The target is a GH32 C-terminal domain-containing protein from Sellimonas sp.

Target sequence: MESGKLEWGKIFLGKKTVRLTVDKISPDGWMLFAGQPDNEAVFSVKENRAELSFLTKTGGASACGGGREKRTGILAGSVKEVEILIDSSIMEIFINGGEMVFTTRIYLQEKERELRASRTGQMRLGVL

Starting minibinder sequence: PLRINLDLLEKIGVIEIDLSEDEIIFSLESDGIEYDLIYKKNDDGDFDFDDIFPSNGDDTISDEIKQKLIDIIEDLIKNQ

Modelled complex:
């Protein structure tokens, strides 16, 4: 019988509203994927740049974005911390204590509500 | 590989998860007492159970309670 292995690359949210925080972000940046392959939001930060994208690898737009494609922001300094609130239909991303904020609707069915993130940095995930 | 399912973990009292490259800490409450269950990354890149402690600095946990909480978490992980 195969013993279970714990690997924190994937987090199923179910119906929960969650608060995700990350700090100690490495110079290589940090990424969060919300959804499923080919139907997901991708948030990334590196240095002073942040990006929220619903585009697939082939350049199409994920259905969960509802027609949205990509938003990019430039901060005054390096990204130090990110806080993300995710409920059933809204994702809010606060960067550096609110210096920059992304708010978006995200259309995922309960079974599609999966988070994946860079394994660097220090993440805290709380259920609200 | 196991997936972290918040609905199932909340049923057993998990209130917070700390995630880093080398460590996962589950904060759970059982019978009014909060415990931290620690998993650490091994040489193969998998996370193995390391230890459990009461979060409030109480250094006493009976072997029975310790094993009960470990079994609950491992059984949940196995049945994912």
């Amino acid at each position: 019988m195969e013993s279970g292995k714990l690997e924190w690359g994937k987090i199923f949210l179910g119906k929960k509203t969650v608060r995700l925080t990350v700090d100690k972000i490495s110079p290589d940046g940090w990424m969060l994927f919300a959804g499923q392959p080919d139907n997901e939001a991708v948030f990334s930060v590196k240095e002073n740049r942040a990006e929220l994208s619903f585009l697939t690898k082939t350049g199409g737009a994920s259905a969960c974005g509802g027609g949205r494609e990509k938003r990019t922001g430039i901060l005054a300094g390096s990204v130090k911390e990110v806080e993300i609130l995710i409920d059933s239909s809204i994702m809010e991303i606060f960067i550096n204590g609110g210096e920059m904020v992304f708010t978006t609707r995200i259309y995922l069915q309960e079974k599609e509500r999966e988070l994946r993130a860079s394994r660097t940095g220090q993440m805290r995930l709380g259920v609200l | 590989p196991l997936r972290i399912n918040l609905d199932l973990l909340e049923k057993i009292g998990v209130i917070e998860i700390d995630l880093s490259e080398d460590e996962i800490i589950f904060s759970l409450e059982s019978d009014g007492i909060e415990y931290d269950l620690i998993y650490k990354k091994n040489d193969d890149g998998d996370f193995d159970f390391d230890d459990i402690f009461p979060s409030n600095g109480d250094d006493t946990i009976s072997d029975e309670i310790k094993q009960k909480l470990i079994d609950i978490i491992e059984d949940l992980i196995k049945n994912q």

All structures and outcomes here come from computation, and none was measured in an experiment.

How is L19F expected to bind compared with the starting design? It likely binds better. Leu19, on the binder's second strand, lies against the target's Trp8 and Met123 and forms a backbone hydrogen bond with Met123. Phenylalanine keeps these contacts and also reaches the target's Ile11, which suggests that its ring fills this hydrophobic patch more completely. Although a few contacts near the binder's N-terminus are lost, L19F becomes the running best.

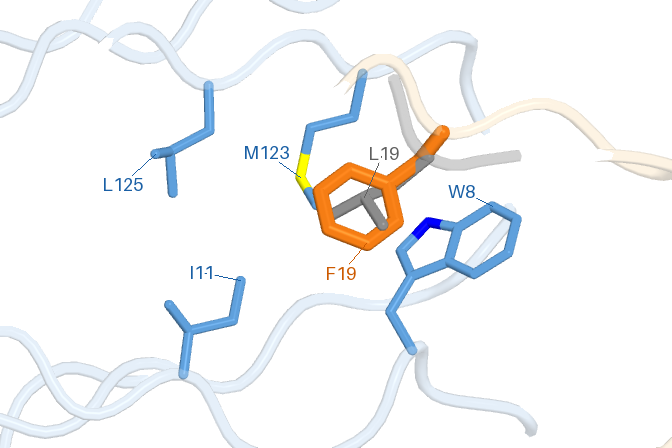
L19F is shown with the old side chain in gray, the new one in orange, and the target's Trp8, Ile11, Met123 and Leu125 in blue. In every panel, a dashed line is a polar contact in that particular model; some don't hold up in repeat predictions, and the text doesn't count them.

Is the F19I variant predicted to be the better binder? No, it is predicted to be far worse. Isoleucine holds on to the target's Met123 but loses Trp8 and Ile11, and the binder's Ile24 and Phe47 also part from Trp8. The shorter side chain seems unable to hold this cluster together, so Phe19 stays.

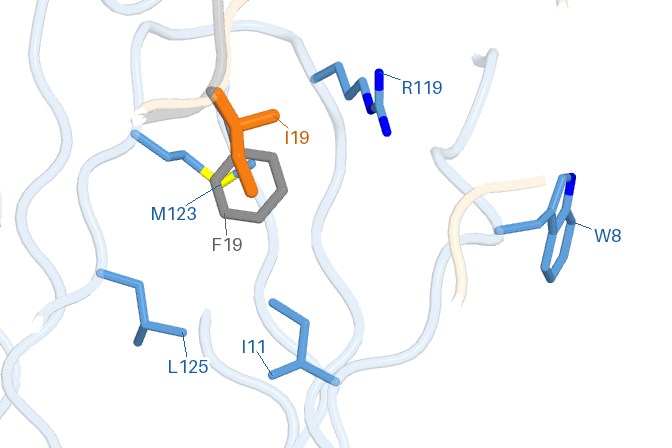
F19I is shown with the target's Trp8, Ile11, Arg119, Met123 and Leu125.

In what direction, if any, would I17M move binding? The prediction is downward. Ile17 lies on the same binder strand and makes a backbone hydrogen bond with the target's Leu125. Methionine preserves that bond, but the binder's Ile24 loses touch with the target's Trp8. A flexible side chain may support the strand less well than β-branched isoleucine, which is kept.

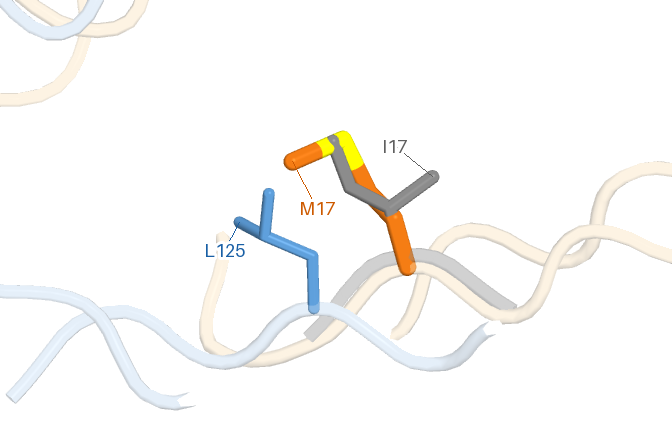
I17M is shown beside the target's Leu125.

What is the expected effect of D18Y? It should make little difference. The binder's Asp18, also on the second strand, hydrogen-bonds to the target's Gln122 and rests against Arg124, and tyrosine does both as well. A negative charge does not appear essential here, and the running best is unchanged.

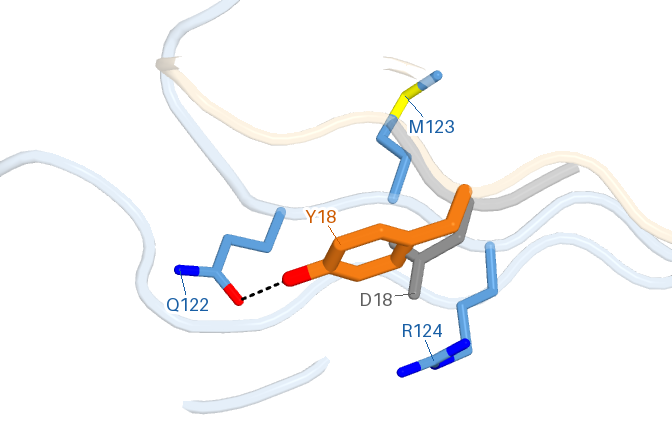
D18Y is shown with the target's Gln122, Met123 and Arg124.

How is I12N likely to compare with the running best? Binding likely improves. Position 12 is in a binder loop, where neither isoleucine nor asparagine makes lasting contact with the target. Nearby, however, the backbone of the binder's Leu9 gains a hydrogen bond to the target's Lys16. Asparagine often suits turns, so it may help indirectly by shaping the loop. The running best now carries L19F and I12N.

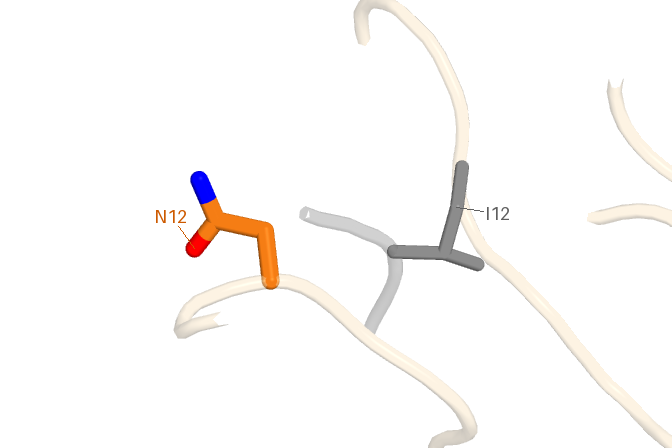
I12N is shown with the old binder superimposed on the new pose, and no target residue is near enough to be drawn.

Does the prediction favor I17K? No, it rates the variant far worse. Where Ile17 pairs with the backbone of the target's Leu125, the lysine variant has no reliably modelled binding position. A long, charged side chain plausibly disturbs a strand that needs hydrophobic support, and the mutation is dropped.

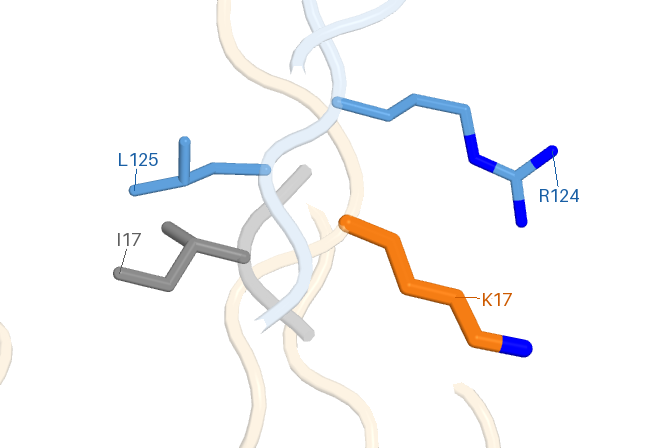
I17K is shown with the target's Arg124 and Leu125.

Which way, if either, would L9A shift binding? It is predicted to go down. In the binder's loop, Leu9 touches the target's Val127 while its backbone bonds to Lys16. Alanine keeps neither contact, and the binder's Asp7 loses its hold on the target's Phe12, Gly14 and Lys15. A new salt bridge from the binder's Glu10 to the target's Lys16 does not make up the difference. Leu9 probably anchors the loop, and it stays.

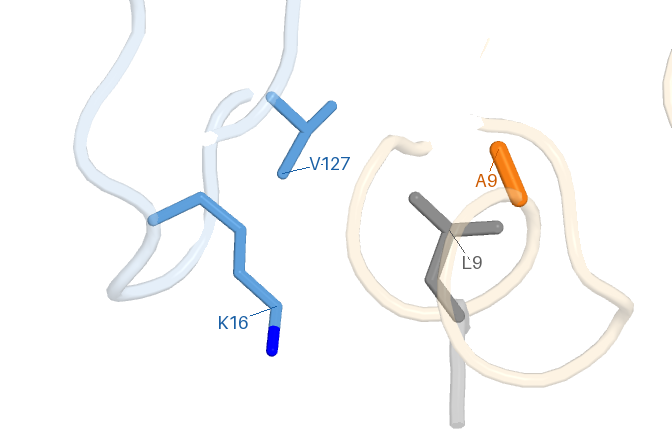
L9A is shown with the target's Lys16 and Val127.

What should F19I do now that the binder has Asn12? It is expected to diminish binding. Isoleucine reaches the target's Trp8 this time and retains the backbone bond to Met123, but it gives up packing against Ile11 and Met123 and a hydrogen bond to Gln122. In both backgrounds it covers less of the patch than phenylalanine, which remains.

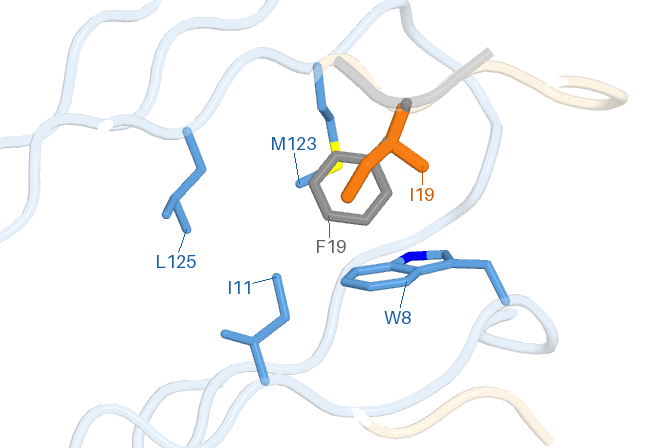
F19I in the Asn12 background is shown with the target's Trp8, Ile11, Met123 and Leu125.

How is I17L expected to fare against the running best? Binding is likely much impaired. The backbone bond to the target's Leu125 survives, yet the binder's Leu9 loses both Lys16 and Val127 on the target. Leucine and isoleucine differ only in branching, so hydrophobicity alone seems insufficient. A need for isoleucine's shape would also fit the methionine and lysine results, and Ile17 is retained.

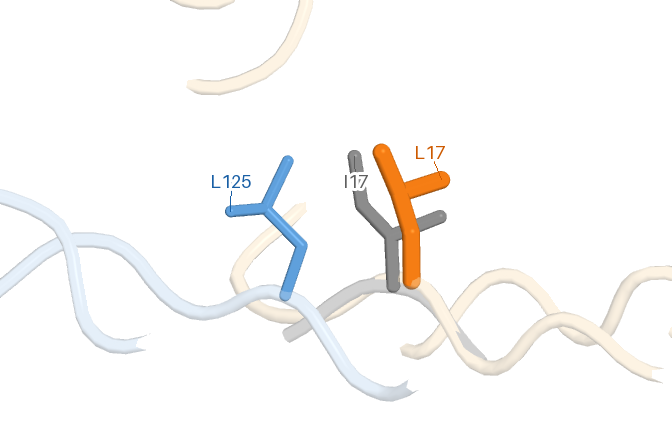
I17L is shown beside the target's Leu125.

Is the I4A variant predicted to bind better? No, it is predicted to bind far worse. Ile4, on the binder's first strand, makes backbone hydrogen bonds with the target's Lys10 and Phe12. With alanine, the complex cannot be modelled with confidence. Alanine could in principle form the same bonds, so the isoleucine side chain may be what keeps the strand in place. The mutation is set aside.

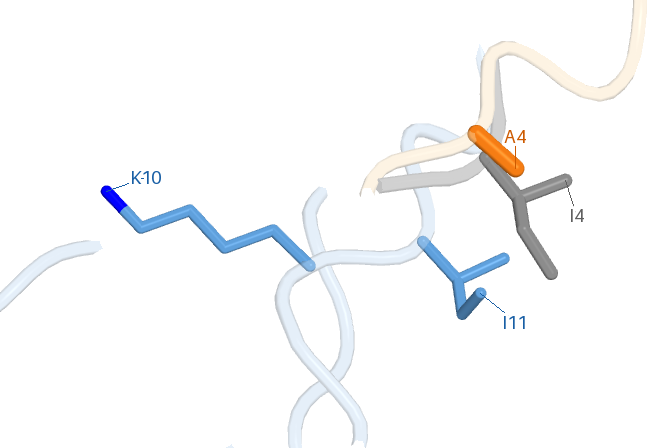
I4A is shown with the target's Lys10 and Ile11.

In what direction, if any, would L9E take binding? The prediction is sharply downward. Glutamate trades leucine's contacts with the target's Val127 and Lys16 for Gly14 and Lys15, and sits near the target's negatively charged Glu110. The binder shifts, and its first strand loses some backbone bonds while forming others. Loss of the hydrophobic anchor, compounded by repulsion, is a plausible cause. Leu9 is kept.

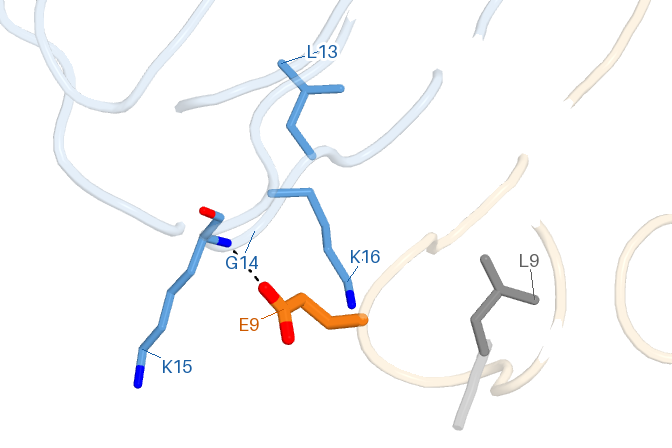
L9E is shown with the old binder superimposed on the new pose, near the target's Leu13, Gly14, Lys15 and Lys16.

What effect is I4W expected to have? It should greatly diminish binding. Tryptophan keeps the backbone bonds to the target's Lys10 and Phe12, touches Ile11 and hydrogen-bonds to the backbone of Trp8. Farther along, though, the binder's Asn5 and Asp7 come away from the target's Phe12. The bulky ring may displace its neighbors, and with alanine also unfavorable, a medium-sized side chain seems to fit best. Ile4 stays.

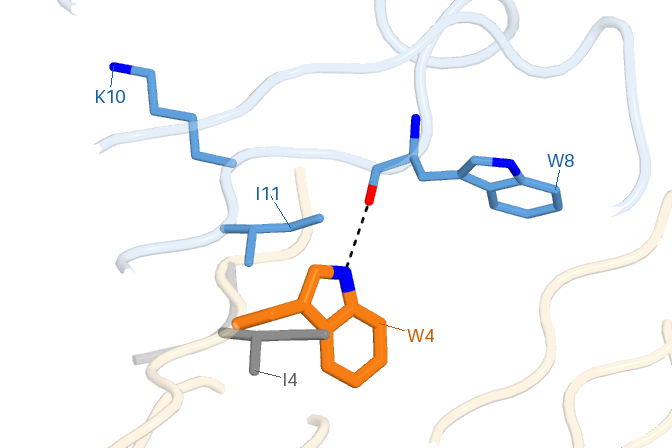
I4W is shown with the target's Trp8, Lys10 and Ile11.

How is F19W likely to compare with the running best? It likely binds much worse. The binder's Phe19 nestles among the target's Trp8, Ile11 and Met123, whereas the tryptophan variant yields no dependable bound arrangement. The patch appears underfilled by leucine or isoleucine and overfilled by tryptophan, so phenylalanine is retained.

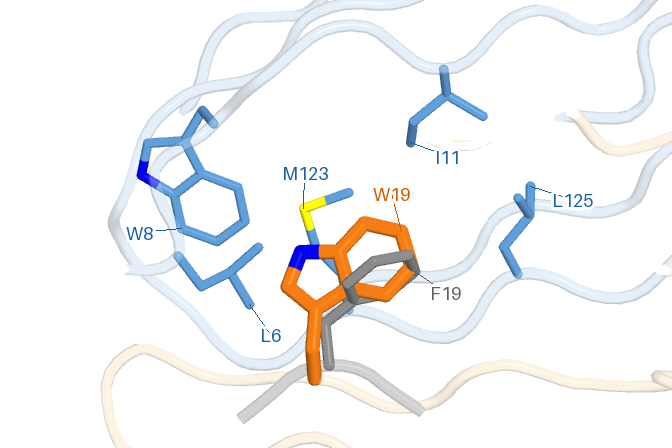
F19W is shown with the target's Leu6, Trp8, Ile11, Met123 and Leu125.

Does L9D give a better predicted binder? No, it gives a far worse one. Leucine's contacts with the target's Val127 and Lys16 give way to a complex whose geometry is uncertain. Like alanine and glutamate, aspartate lacks the hydrophobic bulk that seems to secure this loop, and its charge may be unwelcome near the target's Glu110. The running best stands.

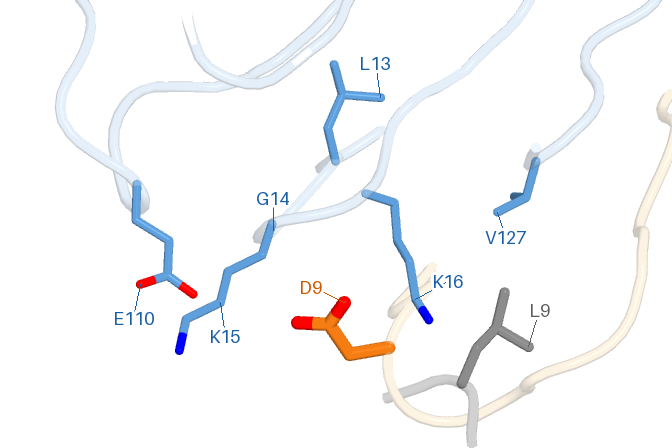
L9D is shown with the target's Leu13, Gly14, Lys15, Lys16, Glu110 and Val127.

Which way, if either, would L6F move binding? It is predicted to fall steeply. The binder's Leu6, just past the first strand, packs against the target's Ile11, Leu13 and Val127. Phenylalanine keeps Val127 and the backbone bond to Phe12, but swaps Ile11 and Leu13 for Val18, Leu125 and Gly126. The binder's Asn5 and Asp7 also lose the target's Phe12. The ring seems too large to sit where leucine does, and it is not adopted.

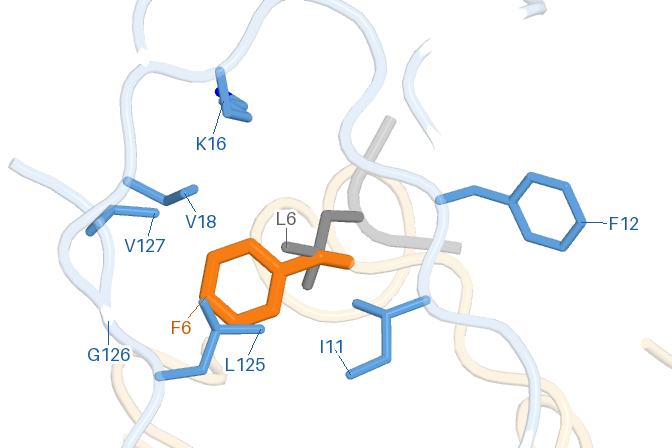
L6F is shown with the target's Ile11, Phe12, Lys16, Val18, Leu125, Gly126 and Val127.

What is the expected effect of N5E? It should weaken binding greatly. Asn5, on the binder's first strand, lies against the target's Phe12, and with glutamate the binder cannot be placed reliably. A charge may be poorly tolerated against that aromatic ring, though the contacts do not establish the cause. Asn5 remains.

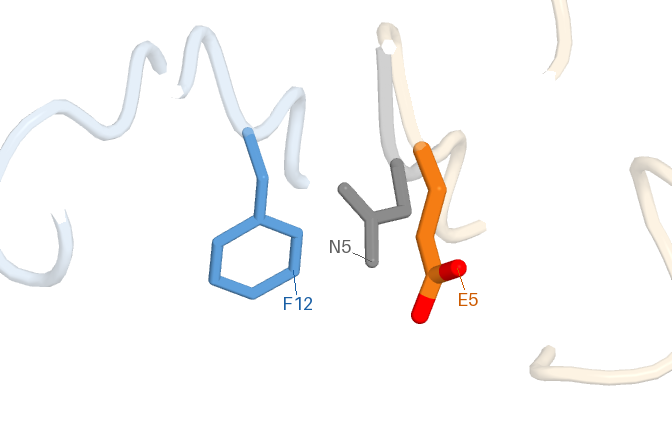
N5E is shown beside the target's Phe12.

How is I15L expected to compare with the running best? Binding likely improves. Ile15, on the binder's second strand, makes a backbone hydrogen bond with the target's Val127. Leucine keeps it and also packs against Val127, while the binder's Leu6 gains contact with the target's Leu125. The same swap that is unfavorable at position 17 appears to tighten the hydrophobic packing here, and I15L is carried forward.

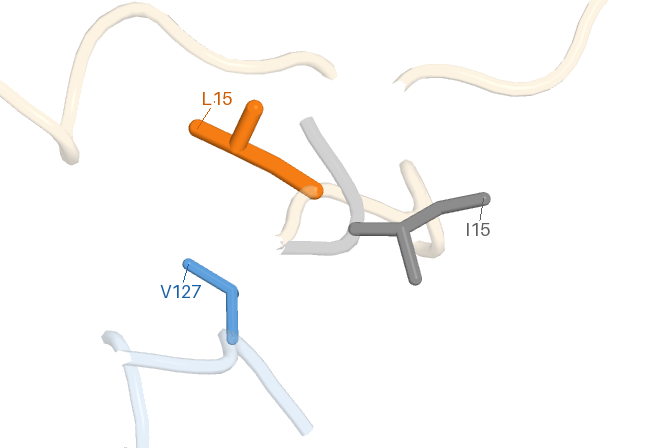
I15L is shown beside the target's Val127.

The overall best design combines I12N, I15L and L19F. It is predicted to bind far better than the starting design, with a confidently modelled interface.

Final sequence: PLRINLDLLEKNGVLEIDFSEDEIIFSLESDGIEYDLIYKKNDDGDFDFDDIFPSNGDDTISDEIKQKLIDIIEDLIKNQ

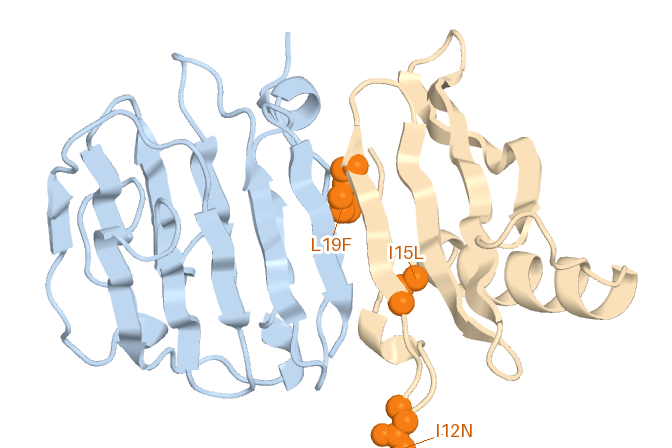
The whole final complex is shown with the target in pale blue, the binder in pale orange, and the side chains that differ from the start as orange spheres.

The predictions favor a binder that pairs its backbone with two stretches of this target. Binder residues 2, 4 and 6 bond to the target's Lys10 and Phe12, while residues 15, 17 and 19 bond to Val127, Leu125 and Met123. Hydrophobic side chains of well-matched size complete the interface: phenylalanine at 19 for the target's Trp8, Ile11 and Met123, leucine at 6 for Ile11, Leu13, Leu125 and Val127, and leucines at 9 and 15 for Val127. The binder's Ile24 and Phe47 add cover for the target's Trp8.

Along the binder's strands, the predictions prefer isoleucine at 4 and 17 and neutral asparagine at 5. Asparagine is also favored at 12, away from the target, while position 18 accepts aspartate or tyrosine. They argue against oversized rings at 4, 6 and 19, smaller side chains at 4, 9 and 19, negative charge at 5 and 9, and lysine or even a similar hydrophobic residue in place of Ile17.